Student: The target is the ATP-dependent Clp protease ATP-binding subunit ClpB from Giardia intestinalis: MSSQNRVAEFLQVRNQLESNYKDSRGRLKGLVDELSNLKQRAKDCLKKHDREGAKRYLYRMHDIRRQTDLLVMVIKKQQTLISEMDAKLSHVQS

The starting minibinder is: SDVFEDADDDEVLDAFVPEFVAAIRARHRRAGKTDEQIAALEASFDPRAWLQSPAGRQTRRIVRGYYRQIGRARRRARELFGDDD

Tutor: The structures here are modelled, so every effect on binding is a prediction rather than a measurement.

Student: Binder Glu79 makes a backbone hydrogen bond to target Arg6 and lies near the like-charged target Glu9. How does Glu79Pro affect the favourability of binding?

Tutor: It is predicted to fall sharply. Pro79 rests against Arg6 without the hydrogen bond, and binder Ala73 loses target Leu81. Proline probably distorts helix 4. The starting design remains our template.

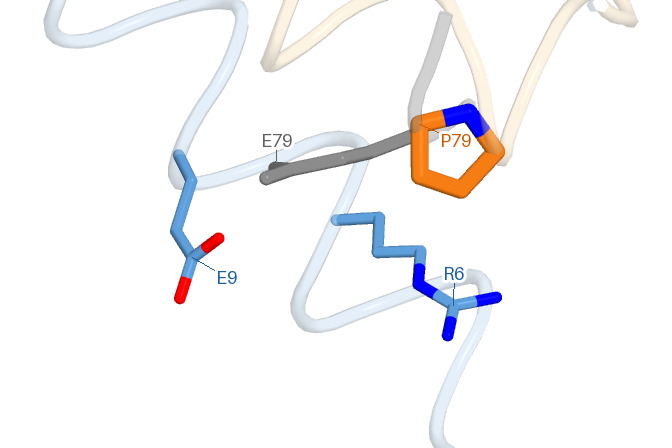
Glu79Pro, with the old side chain gray, the new one orange, and target Arg6 and Glu9 blue. Dashes in these pictures mark polar contacts in a single prediction; the text goes by what most predictions agree on, which may be fewer bonds.

Student: Binder Glu36, in helix 2, has no lasting target contact. Is Glu36Ala a gain-of-affinity mutation?

Tutor: No, predicted affinity is about the same, and the template stands. Alanine makes no contact either, which likely explains it.

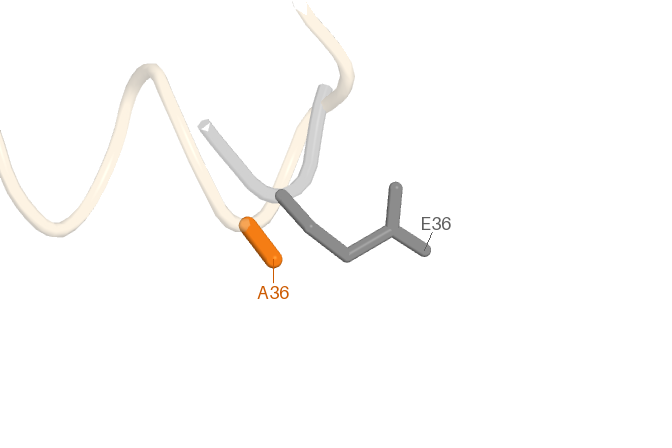
Glu36Ala, with no target residue near enough to draw.

Student: Binder Phe45, in a loop, lies against target Arg66. Does Phe45Ile tighten or loosen binding?

Tutor: It loosens it in the model. Ile45 still meets Arg66, as binder Phe20 now does, but a flat ring may suit arginine better than a branched chain.

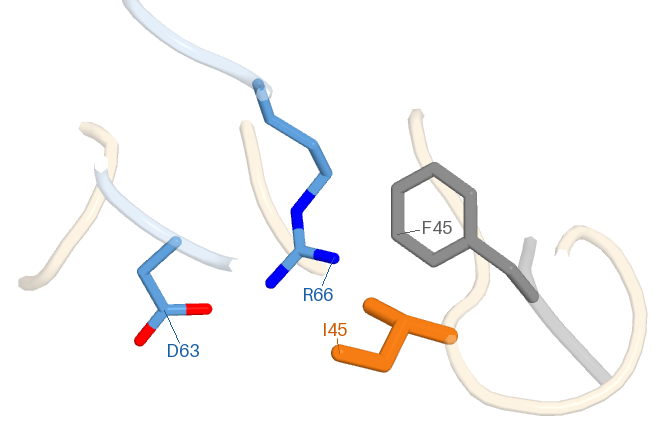
Phe45Ile beside target Asp63 and Arg66.

Student: Could Phe45Gly, at that same contact with target Arg66, give a tighter hold?

Tutor: No, a looser one is predicted. Glycine hardly reaches Arg66. Binder Trp50 gains target Asp63, and binder Asp84 pairs with target Lys88, but these apparently cannot replace the ring.

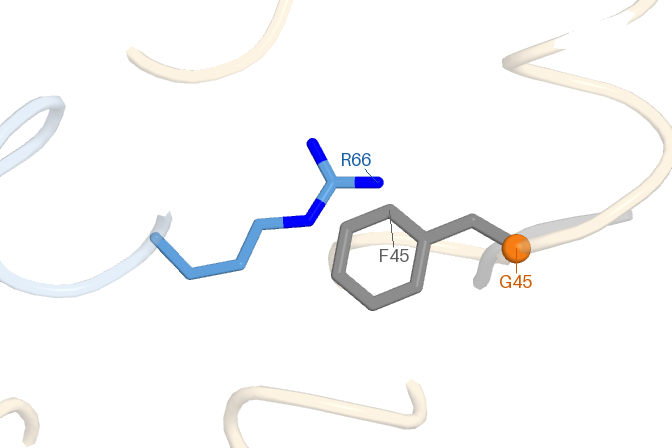
Phe45Gly beside target Arg66.

Student: Binder Leu51, in helix 3, just grazes target Leu70. Is Leu51Pro neutral for binding?

Tutor: No, it is predicted to be detrimental. Pro51 has no lasting contact, and the binder adopts a different pose. Proline may disturb the helix that carries binder Trp50.

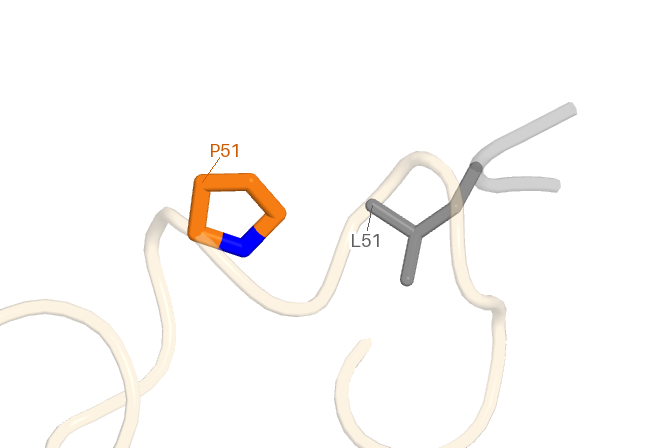
Leu51Pro, with the old binder laid onto the new pose and no target residue near enough to draw.

Student: Binder Phe20 touches target Asp69 and Leu70, and binder Tyr66 touches target Val74, Lys77 and Gln78. Changing both along with positions 45 and 51, how does Phe20His/Phe45Arg/Leu51Ile/Tyr66Phe affect the favourability of binding?

Tutor: It goes down in the prediction. His20 adds target Met73, Phe66 adds target Leu17, and Ile51 settles against Leu70, while Arg45 leaves target Arg66 for His62. Losing Phe45 again is a plausible cause, though this candidate cannot isolate it.

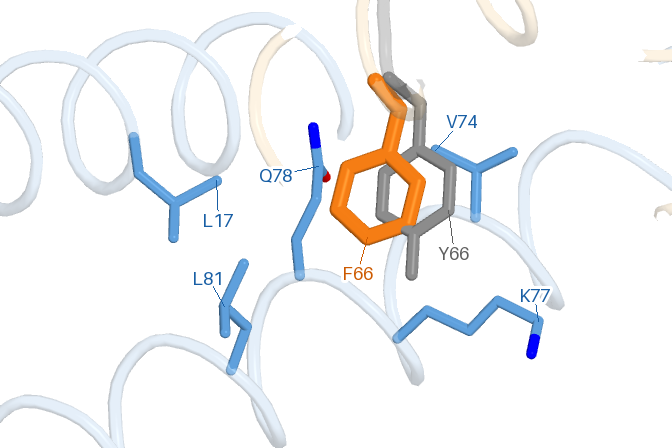
Tyr66Phe among target Leu17, Val74, Lys77, Gln78 and Leu81.

Student: Is Glu19Asp/Arg27Ile/Gln52Asp/Gln69Leu a gain in affinity? Binder Glu19 touches target Met73 and pairs with Lys77, while binder Arg27 lies against target Arg65 and pairs with Asp69. Binder Gln52 has no lasting contact, and binder Gln69 meets target Leu17 and Asn20.

Tutor: No, predicted affinity drops greatly. Asp19 keeps its salt bridge but loses Met73, Asp52 stays free, and Leu69 adds target Gln16. Ile27 lets go of the target, so the lost Asp69 bridge may contribute.

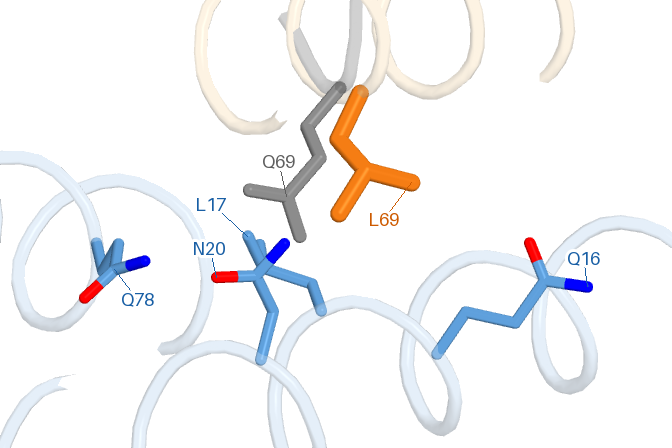
Gln69Leu near target Gln16, Leu17, Asn20 and Gln78.

Student: Binder Asp85 forms a salt bridge with target Lys88. With Glu19Asp/Leu51Val/Glu79Arg/Asp85Thr, which also revisits earlier positions, is binding tightened or loosened?

Tutor: Loosened, the model suggests. Arg79 now pairs with target Glu9, and Asp19 keeps target Met73 and Lys77. However, Val51 slips off target Leu70 and Thr85 gives up the Lys88 bridge. The new charge pair apparently cannot offset the other changes.

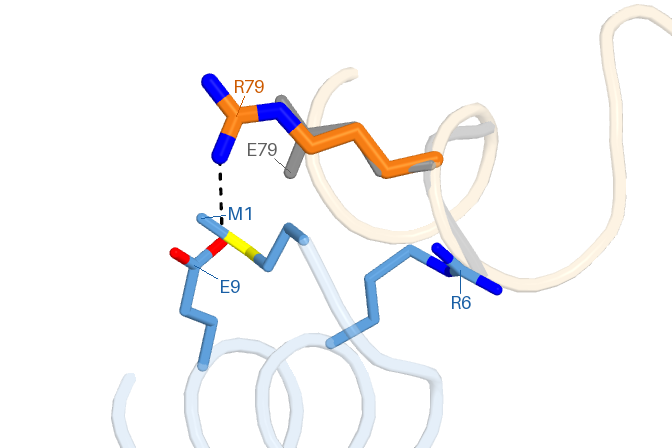
Glu79Arg near target Met1, Arg6 and Glu9.

Student: Binder Ala73 meets target Leu81 and Met85, binder Arg76 pairs with target Glu9 and touches Phe10, and binder Phe81 meets target Phe10, Lys88 and Val92. Could Phe45Asp/Ala73Phe/Arg76Phe/Phe81Leu give a tighter hold?

Tutor: No, the predicted hold is far looser. Asp45 pairs with target Arg66, Phe73 adds Phe10 and Lys88, and Phe76 adds target Val13. But the Glu9 bridge goes, Leu81 of the binder keeps only Phe10, and binder Leu80 loses target Val7 and Phe10. The new rings may displace the end of helix 4, though no single mutation can be blamed.

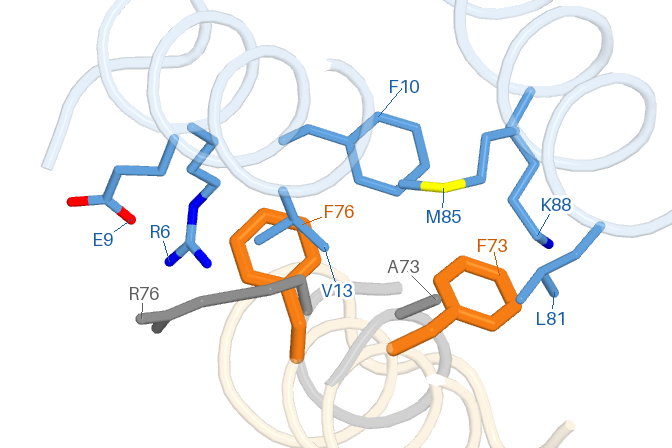
Ala73Phe and Arg76Phe among target Glu9, Phe10, Val13, Leu81, Met85 and Lys88.

Student: Binder Ala55, early in helix 4, makes no lasting contact. Is Ala55Leu neutral?

Tutor: No, it is predicted to be beneficial, and this candidate becomes the template. Leu55 reaches target Asp63 and Gln67, probably covering the nonpolar parts of their side chains. The pose shifts too: binder Phe20 gains target Arg66 and binder Ala23 gains target Asp69, while binder Tyr66 leaves target Lys77 and Gln78.

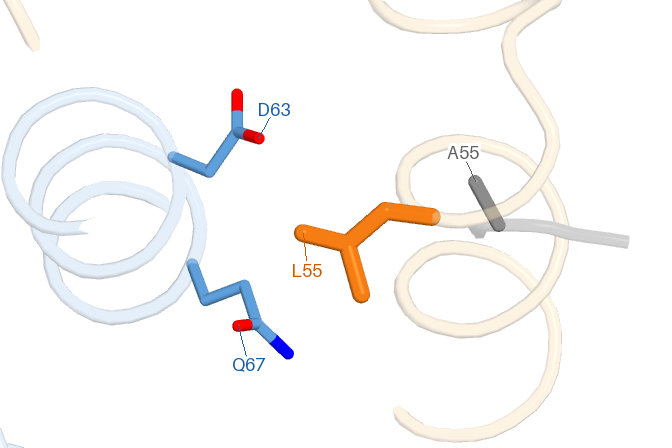
Ala55Leu beside target Asp63 and Gln67.

Student: In this template, binder Phe16 only brushes target Leu70, binder Glu19 pairs with target Lys77, and binder Glu36 and Ala39 are free. How does Phe16Met/Glu19Met/Glu36Ala/Ala39Asp affect the favourability of binding?

Tutor: It goes up in the prediction, and all four mutations enter the template. Met16 lies against Leu70, and Met19 trades the salt bridge for target Met73, while Ala36 and Asp39 stay free. Flexible methionines on helix 1 plausibly fit this hydrophobic patch, but their effect is not isolated.

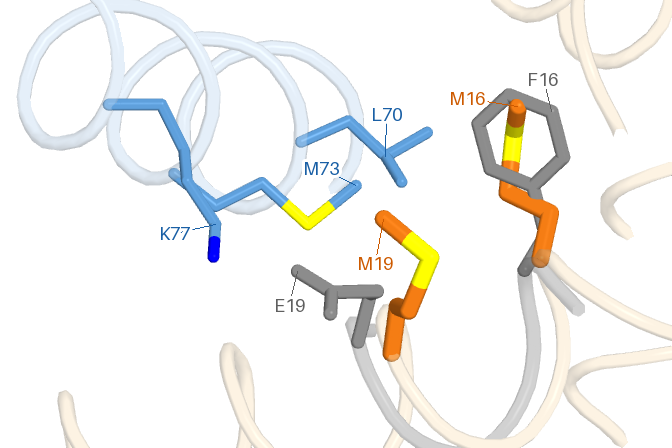
Glu19Met and Phe16Met near target Leu70, Met73 and Lys77.

Student: Binder Trp50 hydrogen-bonds to target Asp63 and covers target Arg66, Gln67 and Leu70. Is Trp50Arg a gain-of-affinity mutation?

Tutor: No, it reduces predicted affinity. Arg50 forms a salt bridge with Asp63 but loses the packing. The pose shifts, and binder Met16 and Val63 come off Leu70. A charge pair seems a poor substitute for the broad indole ring.

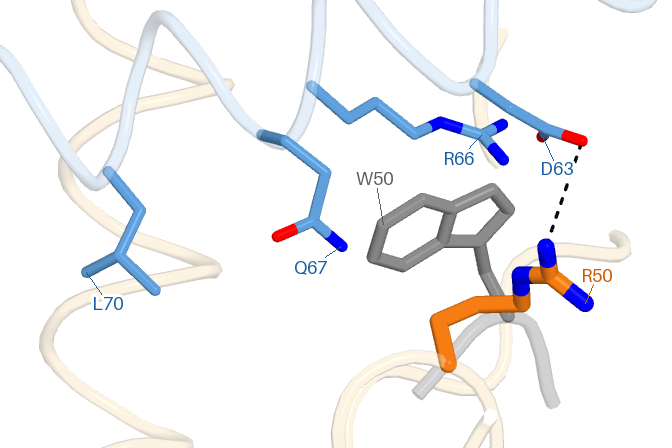
Trp50Arg among target Asp63, Arg66, Gln67 and Leu70.

Student: Binder His28, in helix 1, has no lasting contact. Does His28Arg tighten or loosen binding?

Tutor: Seemingly neither, by the prediction, so the template stays. Arg28 is also clear of the target, which may be why, although binder Met16 loses target Leu70.

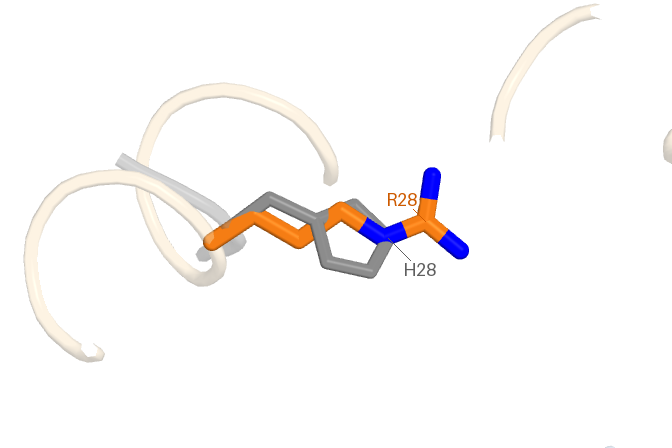
His28Arg, with no target residue near enough to draw.

Student: Binder Asp83, in the tail, grazes target Lys88. Could Asp83Gln give a tighter hold?

Tutor: No, the modelled hold stays similar, and the mutation is not kept. Gln83 also just grazes Lys88, while binder Trp50 adds packing against target Asp63. So marginal a charge probably contributes little.

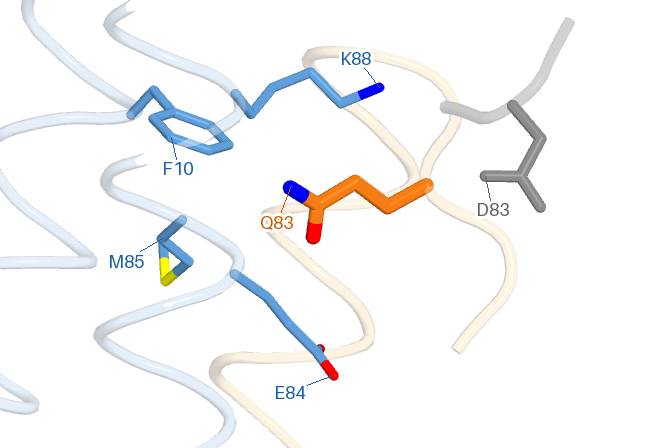
Asp83Gln near target Phe10, Glu84, Met85 and Lys88, with the old binder laid onto the new pose.

Student: Binder Phe20 now lies against target Arg66 and Leu70. Is Phe20Val neutral?

Tutor: Yes, it is predicted to be neutral, and the template keeps Phe20. Val20 retains only Leu70. Other contacts rearrange and may compensate: binder Met16 loses Leu70 as binder Ala23 gains it, and binder Gln58 hydrogen-bonds to target Gln67.

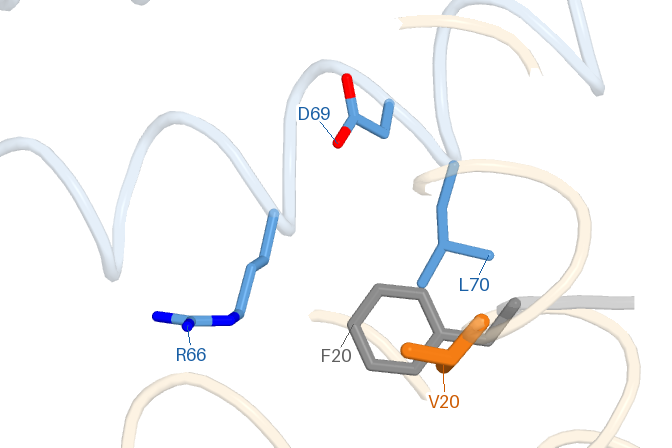
Phe20Val near target Arg66, Asp69 and Leu70.

Student: Binder Ile24 touches target Asp69, while binder Pro18, Val21 and Asp39 are free. How does Pro18Ala/Val21Thr/Ile24Gln/Asp39Ala affect the favourability of binding?

Tutor: It is computed to go down. Gln24 only skims target Arg66 and Asp69, and the other three stay free. Binder Met19 replaces Met16 on target Leu70. More polar side chains may unsettle the packing of helix 1, but the contacts don't single out a cause.

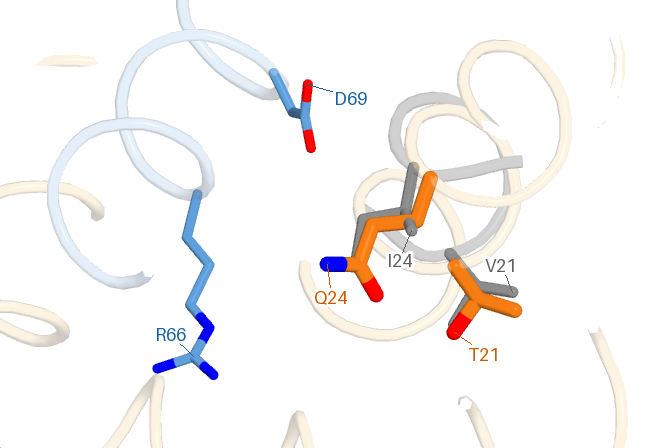
Ile24Gln and Val21Thr, with target Arg66 and Asp69.

Student: Is Met19Val/Ile70Phe/Arg76Gly/Asp83Glu a gain in affinity? Binder Met19 touches target Met73, and binder Ile70 meets target Lys77 and Gln78. Binder Arg76 pairs with target Glu9 and touches Val13, while binder Asp83 grazes target Lys88.

Tutor: No, predicted affinity falls. Val19 keeps Met73, Phe70 moves to target Leu81, and Glu83 pairs with Lys88. Gly76 loses the Glu9 bridge and may destabilize helix 4, a plausible cause among several.

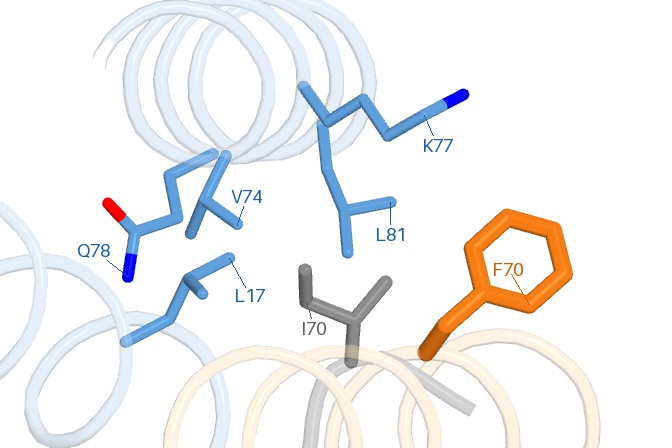
Ile70Phe among target Leu17, Val74, Lys77, Gln78 and Leu81.

Student: Binder Met16 touches target Leu70, binder Ile24 meets target Asp69, and binder Ala73 skims target Val13, Leu17 and Leu81. Binder Phe81 nestles among target Arg6, Val7, Phe10 and Val92, with a backbone hydrogen bond to Lys88. Does Met16Ala/Ile24Gln/Ala73Gln/Phe81Leu tighten or loosen binding?

Tutor: It loosens it greatly in the model. Gln24 keeps Asp69 and Gln73 meets target Leu81 and Met85, but Ala16 loses contact and binder Leu81 hardly reaches Lys88 and Val92. Shrinking hydrophobic side chains at separate sites probably costs too much, though their shares are unknown.

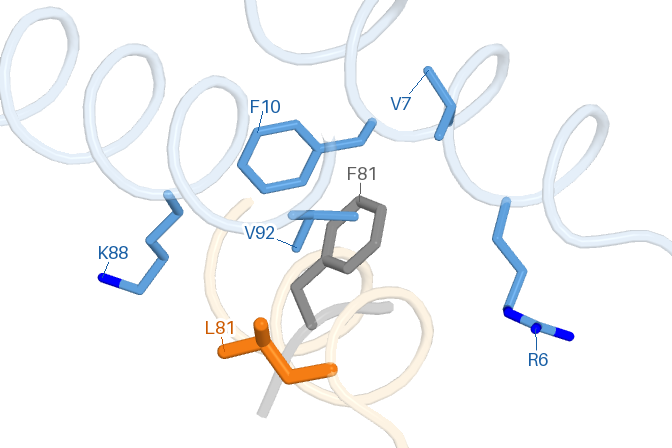
Phe81Leu among target Arg6, Val7, Phe10, Lys88 and Val92.

Student: Binder Ala77, in helix 4, touches target Phe10 and Met85. Could Ala77Trp give a tighter hold?

Tutor: No, the predicted hold stays similar, so Ala77 remains. Trp77 adds target Leu81, Glu84 and Lys88, and binder Arg74 pairs with Glu84. The contacts don't explain why this brings no gain.

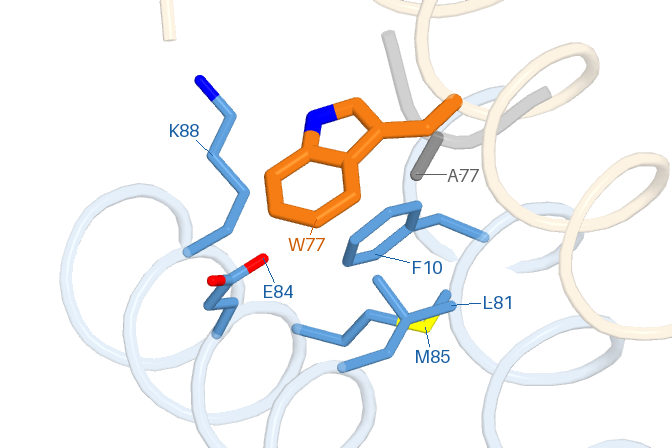
Ala77Trp among target Phe10, Leu81, Glu84, Met85 and Lys88.

Student: Which design is best overall?

Tutor: The template carrying Phe16Met/Glu19Met/Glu36Ala/Ala39Asp/Ala55Leu, which is predicted to bind far better than the start and has a confidently modelled interface: SDVFEDADDDEVLDAMVPMFVAAIRARHRRAGKTDAQIDALEASFDPRAWLQSPLGRQTRRIVRGYYRQIGRARRRARELFGDDD

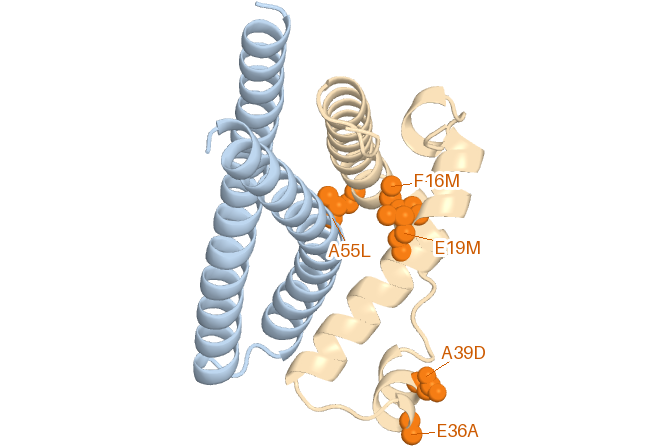
The final complex, with the target pale blue, the binder pale orange, and side chains that differ from the start as orange spheres.

Student: What does this target want from a binder?

Tutor: The predictions favour nonpolar cover along the target helix from Asp63 to Met73. On the binder, that means leucine at 55, tryptophan at 50, phenylalanine at 45 and, on joint evidence, methionines at 16 and 19. Position 20 accepts phenylalanine or valine.

Less certainly, since they were changed only in groups, the predictions favour keeping binder Phe81 against target Phe10 and Val92, binder Ile24 and Arg27 against target Asp69, and binder Arg76 paired with target Glu9.

They disfavour proline at binder helix positions 51 and 79, and trading the ring at 45 or 50 for a smaller or charged side chain. Extra contacts alone, as with binder Trp77, need not improve predicted binding.